Engineer: The site on the bacterial HPr-like protein Crh is mostly helical, with alanines and leucines lying beside arginines and a glutamine. How does a small binder cover the nonpolar surface while accommodating those polar neighbours?

The target sequence is: MIRISLRIGQPAGIHARIAAQAVLLASRYSSSVFVRTSGGTASLTRLADLLGLDIDYGQTVELLADGPDEAAALEEIGSFLRSGSHDERTLGHE

The starting minibinder, 64 residues long, is: SEKLRELVKEFLRDFIEELGMTPEEAIQEAAQVLVDYGGVEDPREKRAILAFVRAAYAEVLAEQ

The predicted pose of the binder on its target:
């Protein structure tokens, strides 16, 4: 299991279209993927739970993955959630 | 695929029931999710995606 903190760069936050796309991206991986905030944790297998976290643009969340492809899942889904108008600013490598 | 159709049906239900979209709004939103997910630019593929989503909605209605 691995986790990262990331700032949501999607201008509308995690609303209907962005949430559904995150769920769809996660469905390609064998790993279980979760988003965690101070308001709770949602699995990316459950669109309604993710919407219920009411995640806004610029909010920092934790993204968690556990499974055989966990690093690839976090990289793709994390990049998507950060990428509103912004490439990831990973400094150096990763 | 079968998994994709079931996911789209769940999206449509949640868009309508949780977010209060009209059926047409939900159909258009779900279609746009698939277009974005697949990086689809070809108009024929976009029309096929829309038709796929409309068929999924017909299944949701039939199950009520």
């Amino acid at each position: 299991m691995i986790r990262i903190s990331l700032r949501i760069g999607q201008p509308a936050g995690i609303h209907a279209r962005i949430a559904a796309q995150a769920v769809l991206l996660a469905s390609r991986y064998s790993s279980s993927v979760f988003v965690r905030t101070s308001g709770g944790t949602a699995s990316l297998t459950r669109l309604a739970d993710l919407l219920g976290l009411d995640i806004d643009y610029g909010q920092t969340v934790e993204l968690l993955a556990d499974g055989p492809d966990e690093a690839a899942a976090l990289e793709e889904i994390g990049s998507f959630l950060r990428s509103g108008s912004h490439d990831e600013r990973t400094l150096g490598h990763e | 695929s079968e998994k994709l159709r079931e996911l789209v049906k769940e999206f449509l239900r949640d868009f309508i029931e949780e977010l209060g979209m009209t059926p047409e709004e939900a159909i258009q939103e779900a279609a746009q999710v698939l277009v974005d997910y697949g990086g689809v630019e070809d108009p024929r593929e976009k029309r096929a995606i829309l038709a796929f989503v409309r068929a999924a909605y017909a299944e949701v209605l039939a199950e009520q």

Analyst: It uses two helices. On the first, Phe11, Asp14, Phe15 and Leu19 together cover the target's Ala16, Ala20, Val23, Leu47 and Leu51. On the second, Glu29, Gln32 and Val33 meet target Arg17, while Tyr37 lies farther along. All structures and outcomes here are computed from predictions of the complex, not measured.

Engineer: Is the replacement Tyr37Asp harmful or helpful?

Analyst: Neither, apparently: predicted binding is about the same. The tyrosine rests against the target's Leu24, Leu25 and Arg28. Aspartate keeps the Leu24 contact, forms a salt bridge with Arg28 and hydrogen-bonds to target Gln21, so polar gains may offset lost packing. The start remains the parent sequence, the best design so far, on which each step builds.

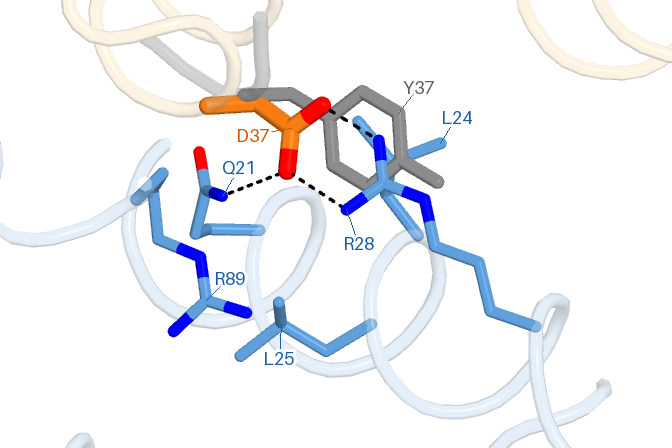
Tyr37Asp near target Gln21, Leu24, Leu25 and Arg28, with the old side chain gray, the new one orange and target residues blue. The close-ups each come from a single predicted structure, whose polar contacts are dashed; the text follows the consensus of the predictions, so the two can differ.

Engineer: If Phe15Ile were the only difference from the parent sequence, would binding remain the same?

Analyst: No, it is predicted to decrease sharply. Binder Phe15 lies against target Ala16 and Leu47, and with isoleucine the binder cannot be placed reliably. Isoleucine is also hydrophobic, but its shorter, branched shape probably cannot fill the space of a flat ring.

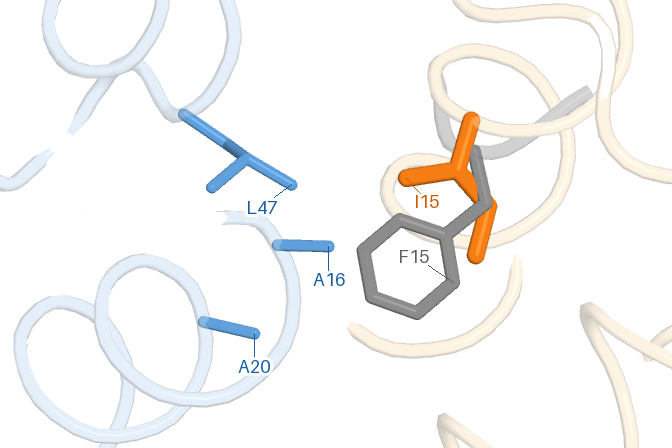
Phe15Ile laid onto the parent's pose, beside target Ala16, Ala20 and Leu47.

Engineer: In what direction, if any, would Gln32Tyr with Leu34Trp move binding?

Analyst: Steeply downward, in the prediction. On the binder's second helix, Gln32 leans on target Arg17 and Leu34 only grazes target Leu24. The variant has no dependable bound arrangement. Two larger aromatic groups might crowd the interface or disturb the binder's fold, but neither can be blamed individually.

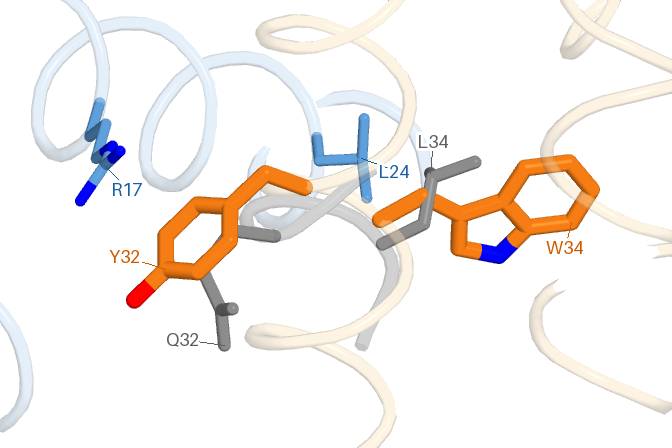
Gln32Tyr and Leu34Trp with target Arg17 and Leu24.

Engineer: Any binding penalty from Glu29His?

Analyst: Yes, a predicted penalty. Binder Glu29 both lies against target Arg17 and forms a salt bridge with it, whereas histidine hardly reaches it. Arginine offers a charged tip and a hydrocarbon stem, and the mostly neutral histidine seems to make good use of neither.

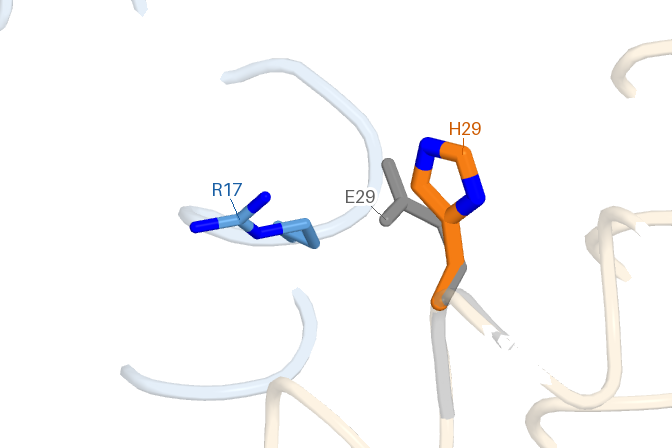
Glu29His beside target Arg17, with the old binder laid onto the new pose.

Engineer: Does Tyr37Phe help or harm?

Analyst: Neither, according to the prediction. Phenylalanine touches target Leu24, Leu25 and Arg28 just as tyrosine does. The two differ only by a hydroxyl group, which evidently contributes little here. The parent sequence is still the start.

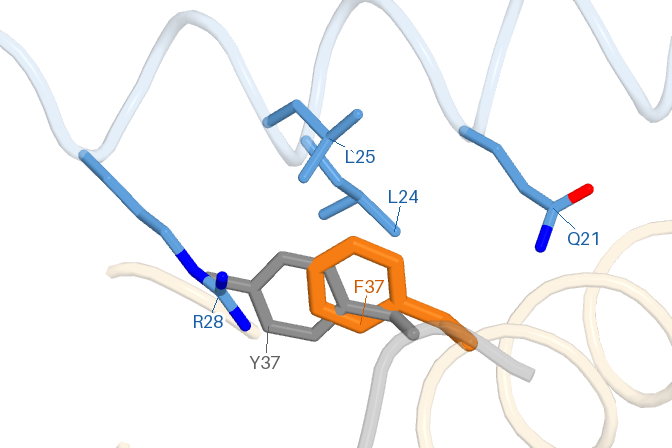
Tyr37Phe with target Gln21, Leu24, Leu25 and Arg28.

Engineer: With Tyr37Val as the only difference, would binding stay the same?

Analyst: No, it is predicted to increase, and Val37 enters the parent sequence. Valine retains contact with target Leu24 and Leu25, adds Gln21, and makes a backbone hydrogen bond to Arg28. Elsewhere, binder Asp36 gains a hydrogen bond to target Gln21, while binder Phe15 loses touch with target Ala16. A compact nonpolar residue may let the helix settle more snugly than either ring does, while suiting the leucines better than aspartate.

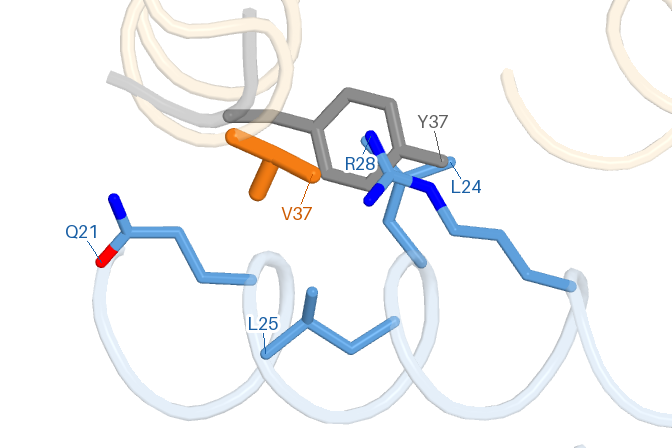
Tyr37Val among target Gln21, Leu24, Leu25 and Arg28.

Engineer: Which way, if any, would Phe15His together with Leu19Gln move binding?

Analyst: Far downward, as modelled. Binder Phe15 now covers target Ala20 and Leu47, and binder Leu19 covers target Ala16 and Leu51. No trustworthy pose emerges for the variant. Both replacements bring polar groups to a patch whose side chains offer no hydrogen bonds, a plausible cost, although this step cannot apportion it.

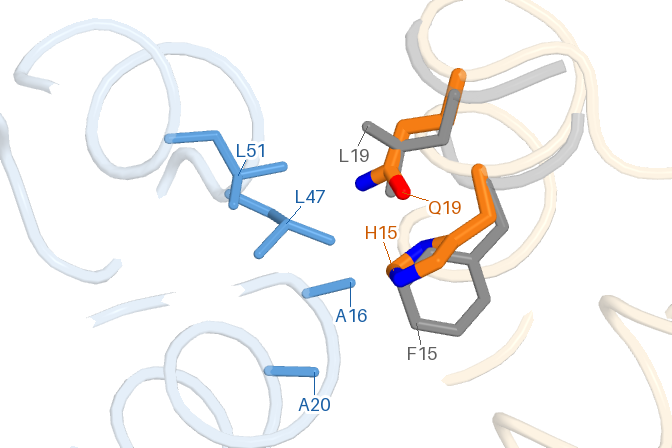
Phe15His and Leu19Gln laid onto the parent's pose, with target Ala16, Ala20, Leu47 and Leu51.

Engineer: Does Phe15Arg carry any binding penalty?

Analyst: Yes, a large predicted one. The ring that sits on target Ala20 and Leu47 is gone, and the binder's placement becomes uncertain. Burying a charge against hydrocarbon is expensive, and a flexible arginine is probably a poor substitute for the ring's shape as well.

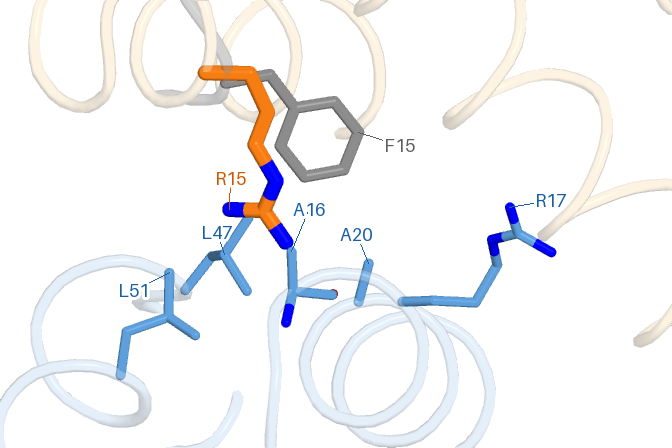
Phe15Arg laid onto the parent's pose, near target Ala16, Arg17, Ala20, Leu47 and Leu51.

Engineer: Is Asp36His harmful or helpful?

Analyst: Harmful, the prediction suggests. Asp36, on the binder's second helix, has a salt bridge to target Arg17 and a hydrogen bond to target Gln21. Histidine merely rests against Gln21. Binder Phe15 regains target Ala16, but that apparently does not make up for losing both polar links at once.

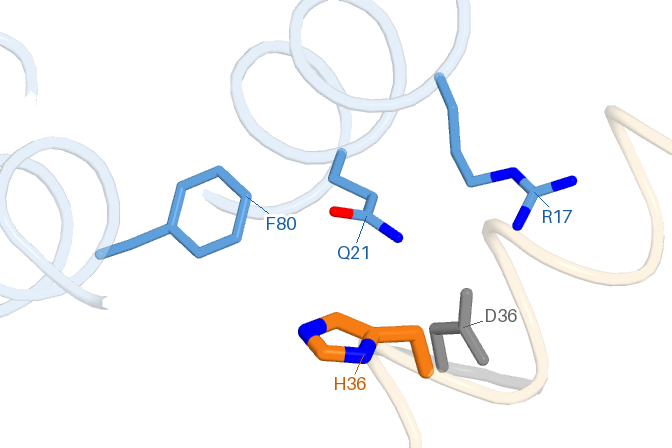
Asp36His with target Arg17, Gln21 and Phe80.

Engineer: If only Phe15Leu separated a variant from the parent sequence, would binding be unchanged?

Analyst: No, computed binding would fall a long way. The parent's contacts with target Ala20 and Leu47 give way to a complex too uncertain to interpret. Since leucine fares like isoleucine, hydrophobicity alone seems insufficient, and the size and flatness of phenylalanine probably matter.

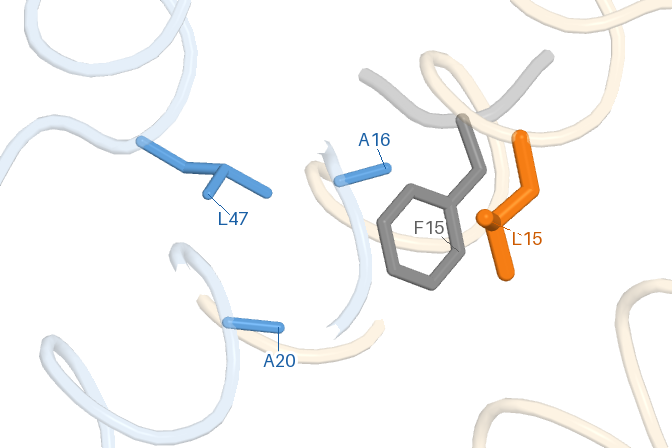
Phe15Leu beside target Ala16, Ala20 and Leu47.

Engineer: In what direction, if any, does Phe11Val take binding?

Analyst: Downward, by a wide predicted margin. From the binder's first helix, Phe11 spans target Ala20, Val23, Leu24 and Leu47, the middle of the nonpolar patch. With valine, no convincing pose is found. It is presumably too short to bridge those residues.

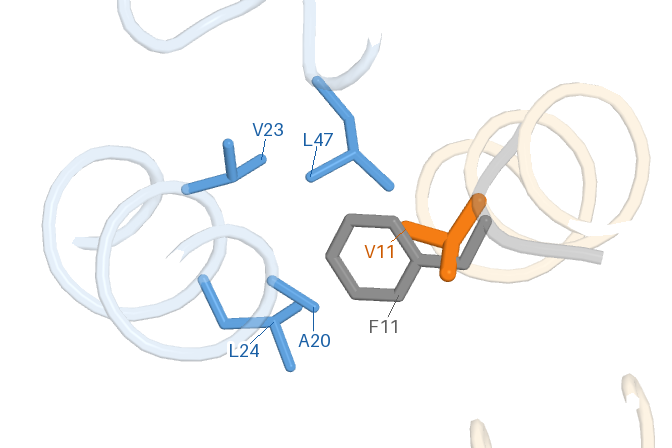
Phe11Val with target Ala20, Val23, Leu24 and Leu47.

Engineer: Any penalty from Glu10Gln?

Analyst: None; it's a predicted bonus, and Gln10 is carried forward. The glutamate on the binder's first helix only brushes target Thr45, a loop residue. Glutamine hydrogen-bonds to the target backbone at Thr45 and Leu47. It has similar reach, but its amide can donate hydrogen bonds as well as accept them and is cheaper to remove from water, which likely explains the gain.

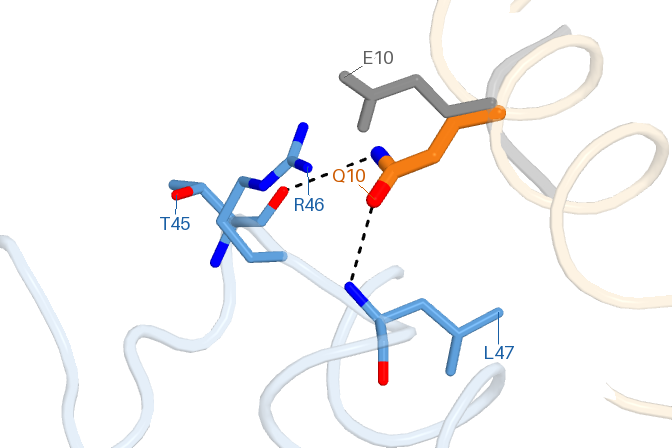
Glu10Gln beside target Thr45, Arg46 and Leu47.

Engineer: Is the pair Glu29Tyr and Gln32Tyr helpful or harmful?

Analyst: Very harmful, by the prediction. Both original binder residues lie against target Arg17, with Glu29 also pairing with its charge. The double tyrosine variant has no reliable placement. Two bulky rings may fit poorly around the arginine. Gln32Tyr also appears in the earlier unfavorable pair, but never alone, so its own effect is unresolved.

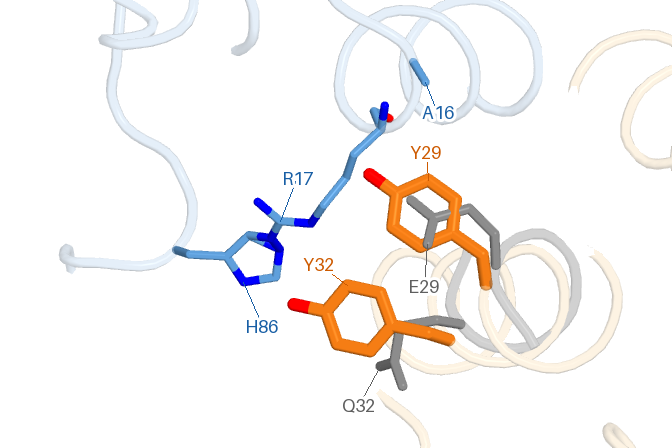
Glu29Tyr and Gln32Tyr near target Ala16, Arg17 and His86.

Engineer: Would binding remain the same with Lys3Ala alone?

Analyst: Yes, it is expected to stay about the same. Lys3, near the start of the binder's first helix, touches target Ser27 and hydrogen-bonds to its backbone. Alanine makes no lasting contact. A flexible side chain at the rim competes with water, so that bond may be worth little. The parent sequence keeps lysine.

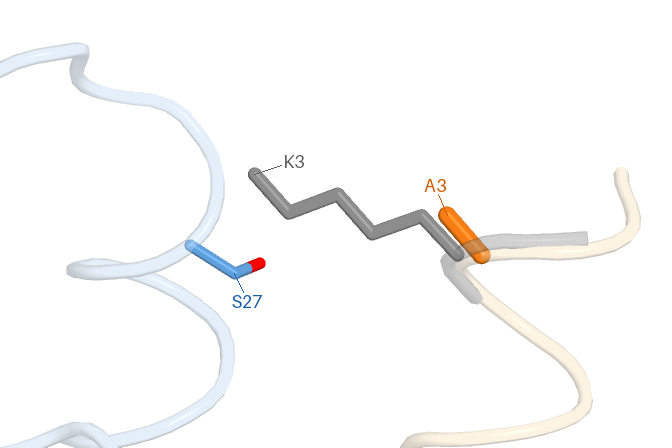
Lys3Ala beside target Ser27.

Engineer: Where, if anywhere, would Gln10Asn with Asp14Tyr move binding?

Analyst: Downward, as computed. Asparagine, one carbon shorter than glutamine, loses the bonds to the target backbone at Thr45 and Leu47. Binder Asp14 touches Leu47 and hydrogen-bonds to the backbone of target Ala48; tyrosine gives up that bond and lies across target Leu47, Ala48 and Leu51. Meanwhile, binder Glu18 loses contact with Ala48, and binder Leu19 with Leu51. Either the shortened amide or a ring displacing its neighbours could be responsible.

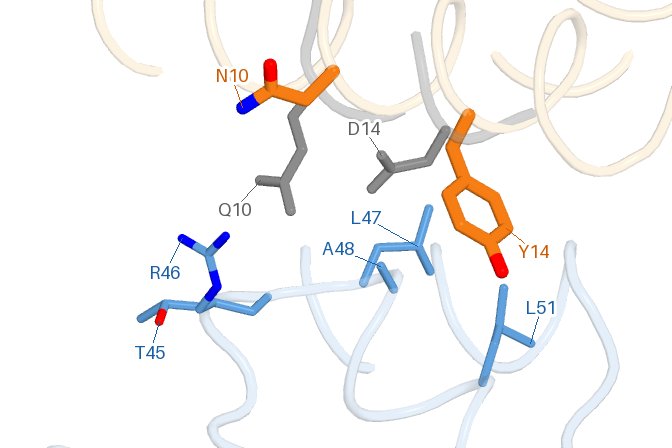
Gln10Asn and Asp14Tyr with target Thr45, Arg46, Leu47, Ala48 and Leu51.

Engineer: Is there a binding penalty from Glu18Val plus Glu29Leu?

Analyst: None; the pair is a modelled bonus, and both join the parent sequence. On the binder's first helix, Val18 only skims target Ala48, which the glutamate rests against. Binder Leu29 stays against target Arg17 without the salt bridge. Binder Asp14 gains packing with Ala48, while binder Gln32 leaves Arg17 and binder Asp36 loses its hydrogen bond to target Gln21.

The contacts do not clearly explain the gain, and neither replacement can take sole credit. Still, the salt bridge at position 29 appears dispensable. Leucine preserves the packing that histidine loses, which may matter more.

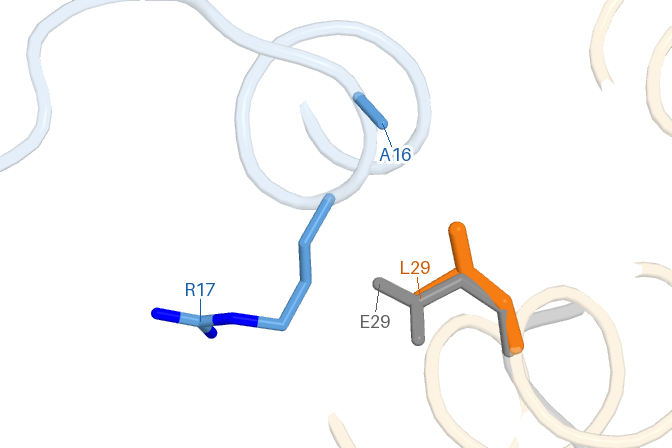
Glu29Leu beside target Ala16 and Arg17.

Engineer: Is Asp14Thr harmful or helpful?

Analyst: Helpful, in the prediction, so Thr14 is kept. Threonine sits against target Leu47 and Ala48 as aspartate does, but lacks the hydrogen bond to the Ala48 backbone. A small, uncharged side chain with a methyl group may suit these nonpolar neighbours enough to outweigh that loss.

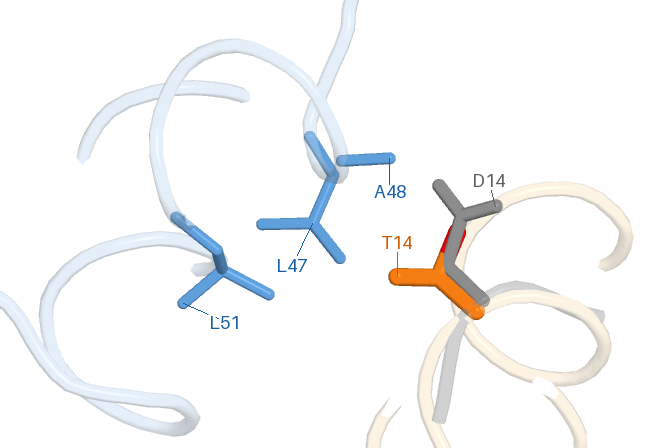
Asp14Thr with target Leu47, Ala48 and Leu51.

Engineer: If Leu19Met were the only change, would binding hold steady?

Analyst: Yes, predicted binding is about level. Either side chain covers target Ala16 and Leu51, suggesting some freedom in nonpolar shape here. Binder Asp36 picks up a salt bridge with target Arg17, without evident net benefit. The parent sequence retains Leu19.

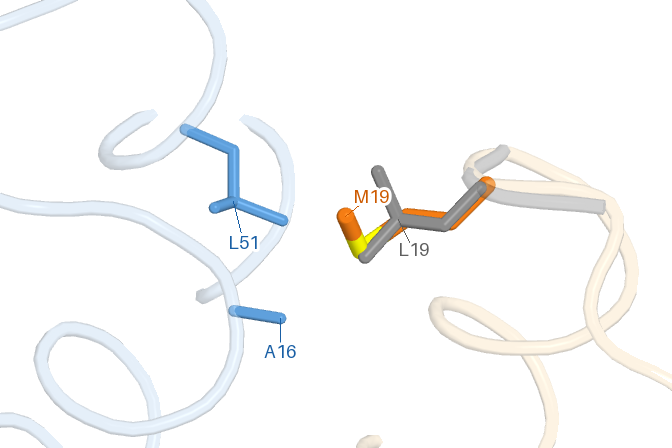
Leu19Met beside target Ala16 and Leu51.

Engineer: In what direction, if any, would Phe11Trp shift binding?

Analyst: Sharply downward, as predicted. Tryptophan still meets target Ala20, Leu24 and Leu47, but misses Val23, and binder Phe15 loses its contact with Ala20. The larger ring may prop the surfaces apart. Taken with the valine result, this suggests a space closely matched to phenylalanine.

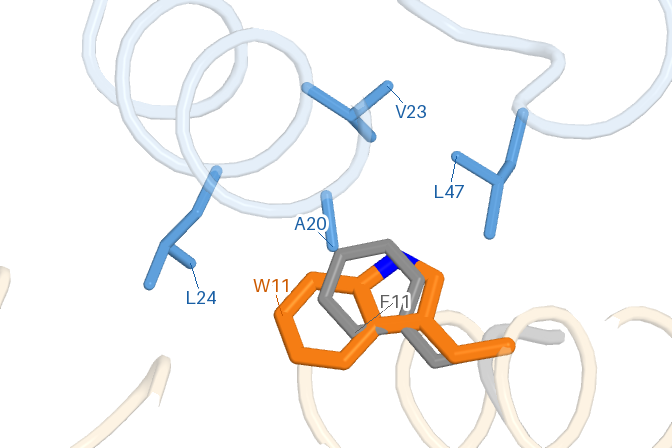
Phe11Trp among target Ala20, Val23, Leu24 and Leu47.

Engineer: Which variant ranks highest overall?

Analyst: The one carrying Glu10Gln, Asp14Thr, Glu18Val, Glu29Leu and Tyr37Val. Its predicted binding is far better than the start's, and its interface is modelled with confidence.

Its sequence is: SEKLRELVKQFLRTFIEVLGMTPEEAIQLAAQVLVDVGGVEDPREKRAILAFVRAAYAEVLAEQ

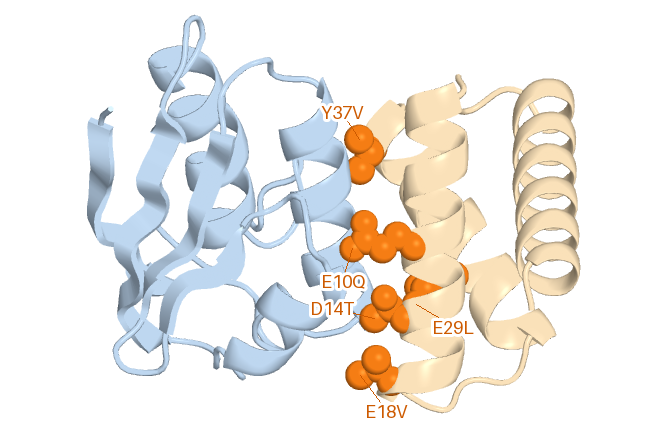
The whole final complex, with the target pale blue, the binder pale orange and side chains that differ from the start as orange spheres.

Engineer: What does this target want from a binder?

Analyst: The predictions favor a nonpolar centre built on binder Phe11 and Phe15, together covering target Ala16, Ala20, Val23, Leu24 and Leu47. Leucine or methionine at binder position 19 extends that cover to target Leu51. Binder Leu7, Val33 and Leu34 gather around target Leu24, and a compact valine at position 37 is preferred to a ring or an aspartate.

Around that centre, they favor uncharged binder residues that fit: glutamine at 10 to reach the target backbone, threonine at 14 against target Leu47 and Ala48, and leucine at 29 along target Arg17, though the leucine is supported only together with binder Val18. Charge still has a place, since aspartate is preferred to histidine at binder position 36.

They argue against resizing either phenylalanine, making the central patch polar, pairing bulky aromatics at binder positions 29 and 32 or 32 and 34, and combining a shorter amide at 10 with a ring at 14. An added salt bridge is no guarantee of better predicted binding; close fit over the nonpolar patch appears to matter most.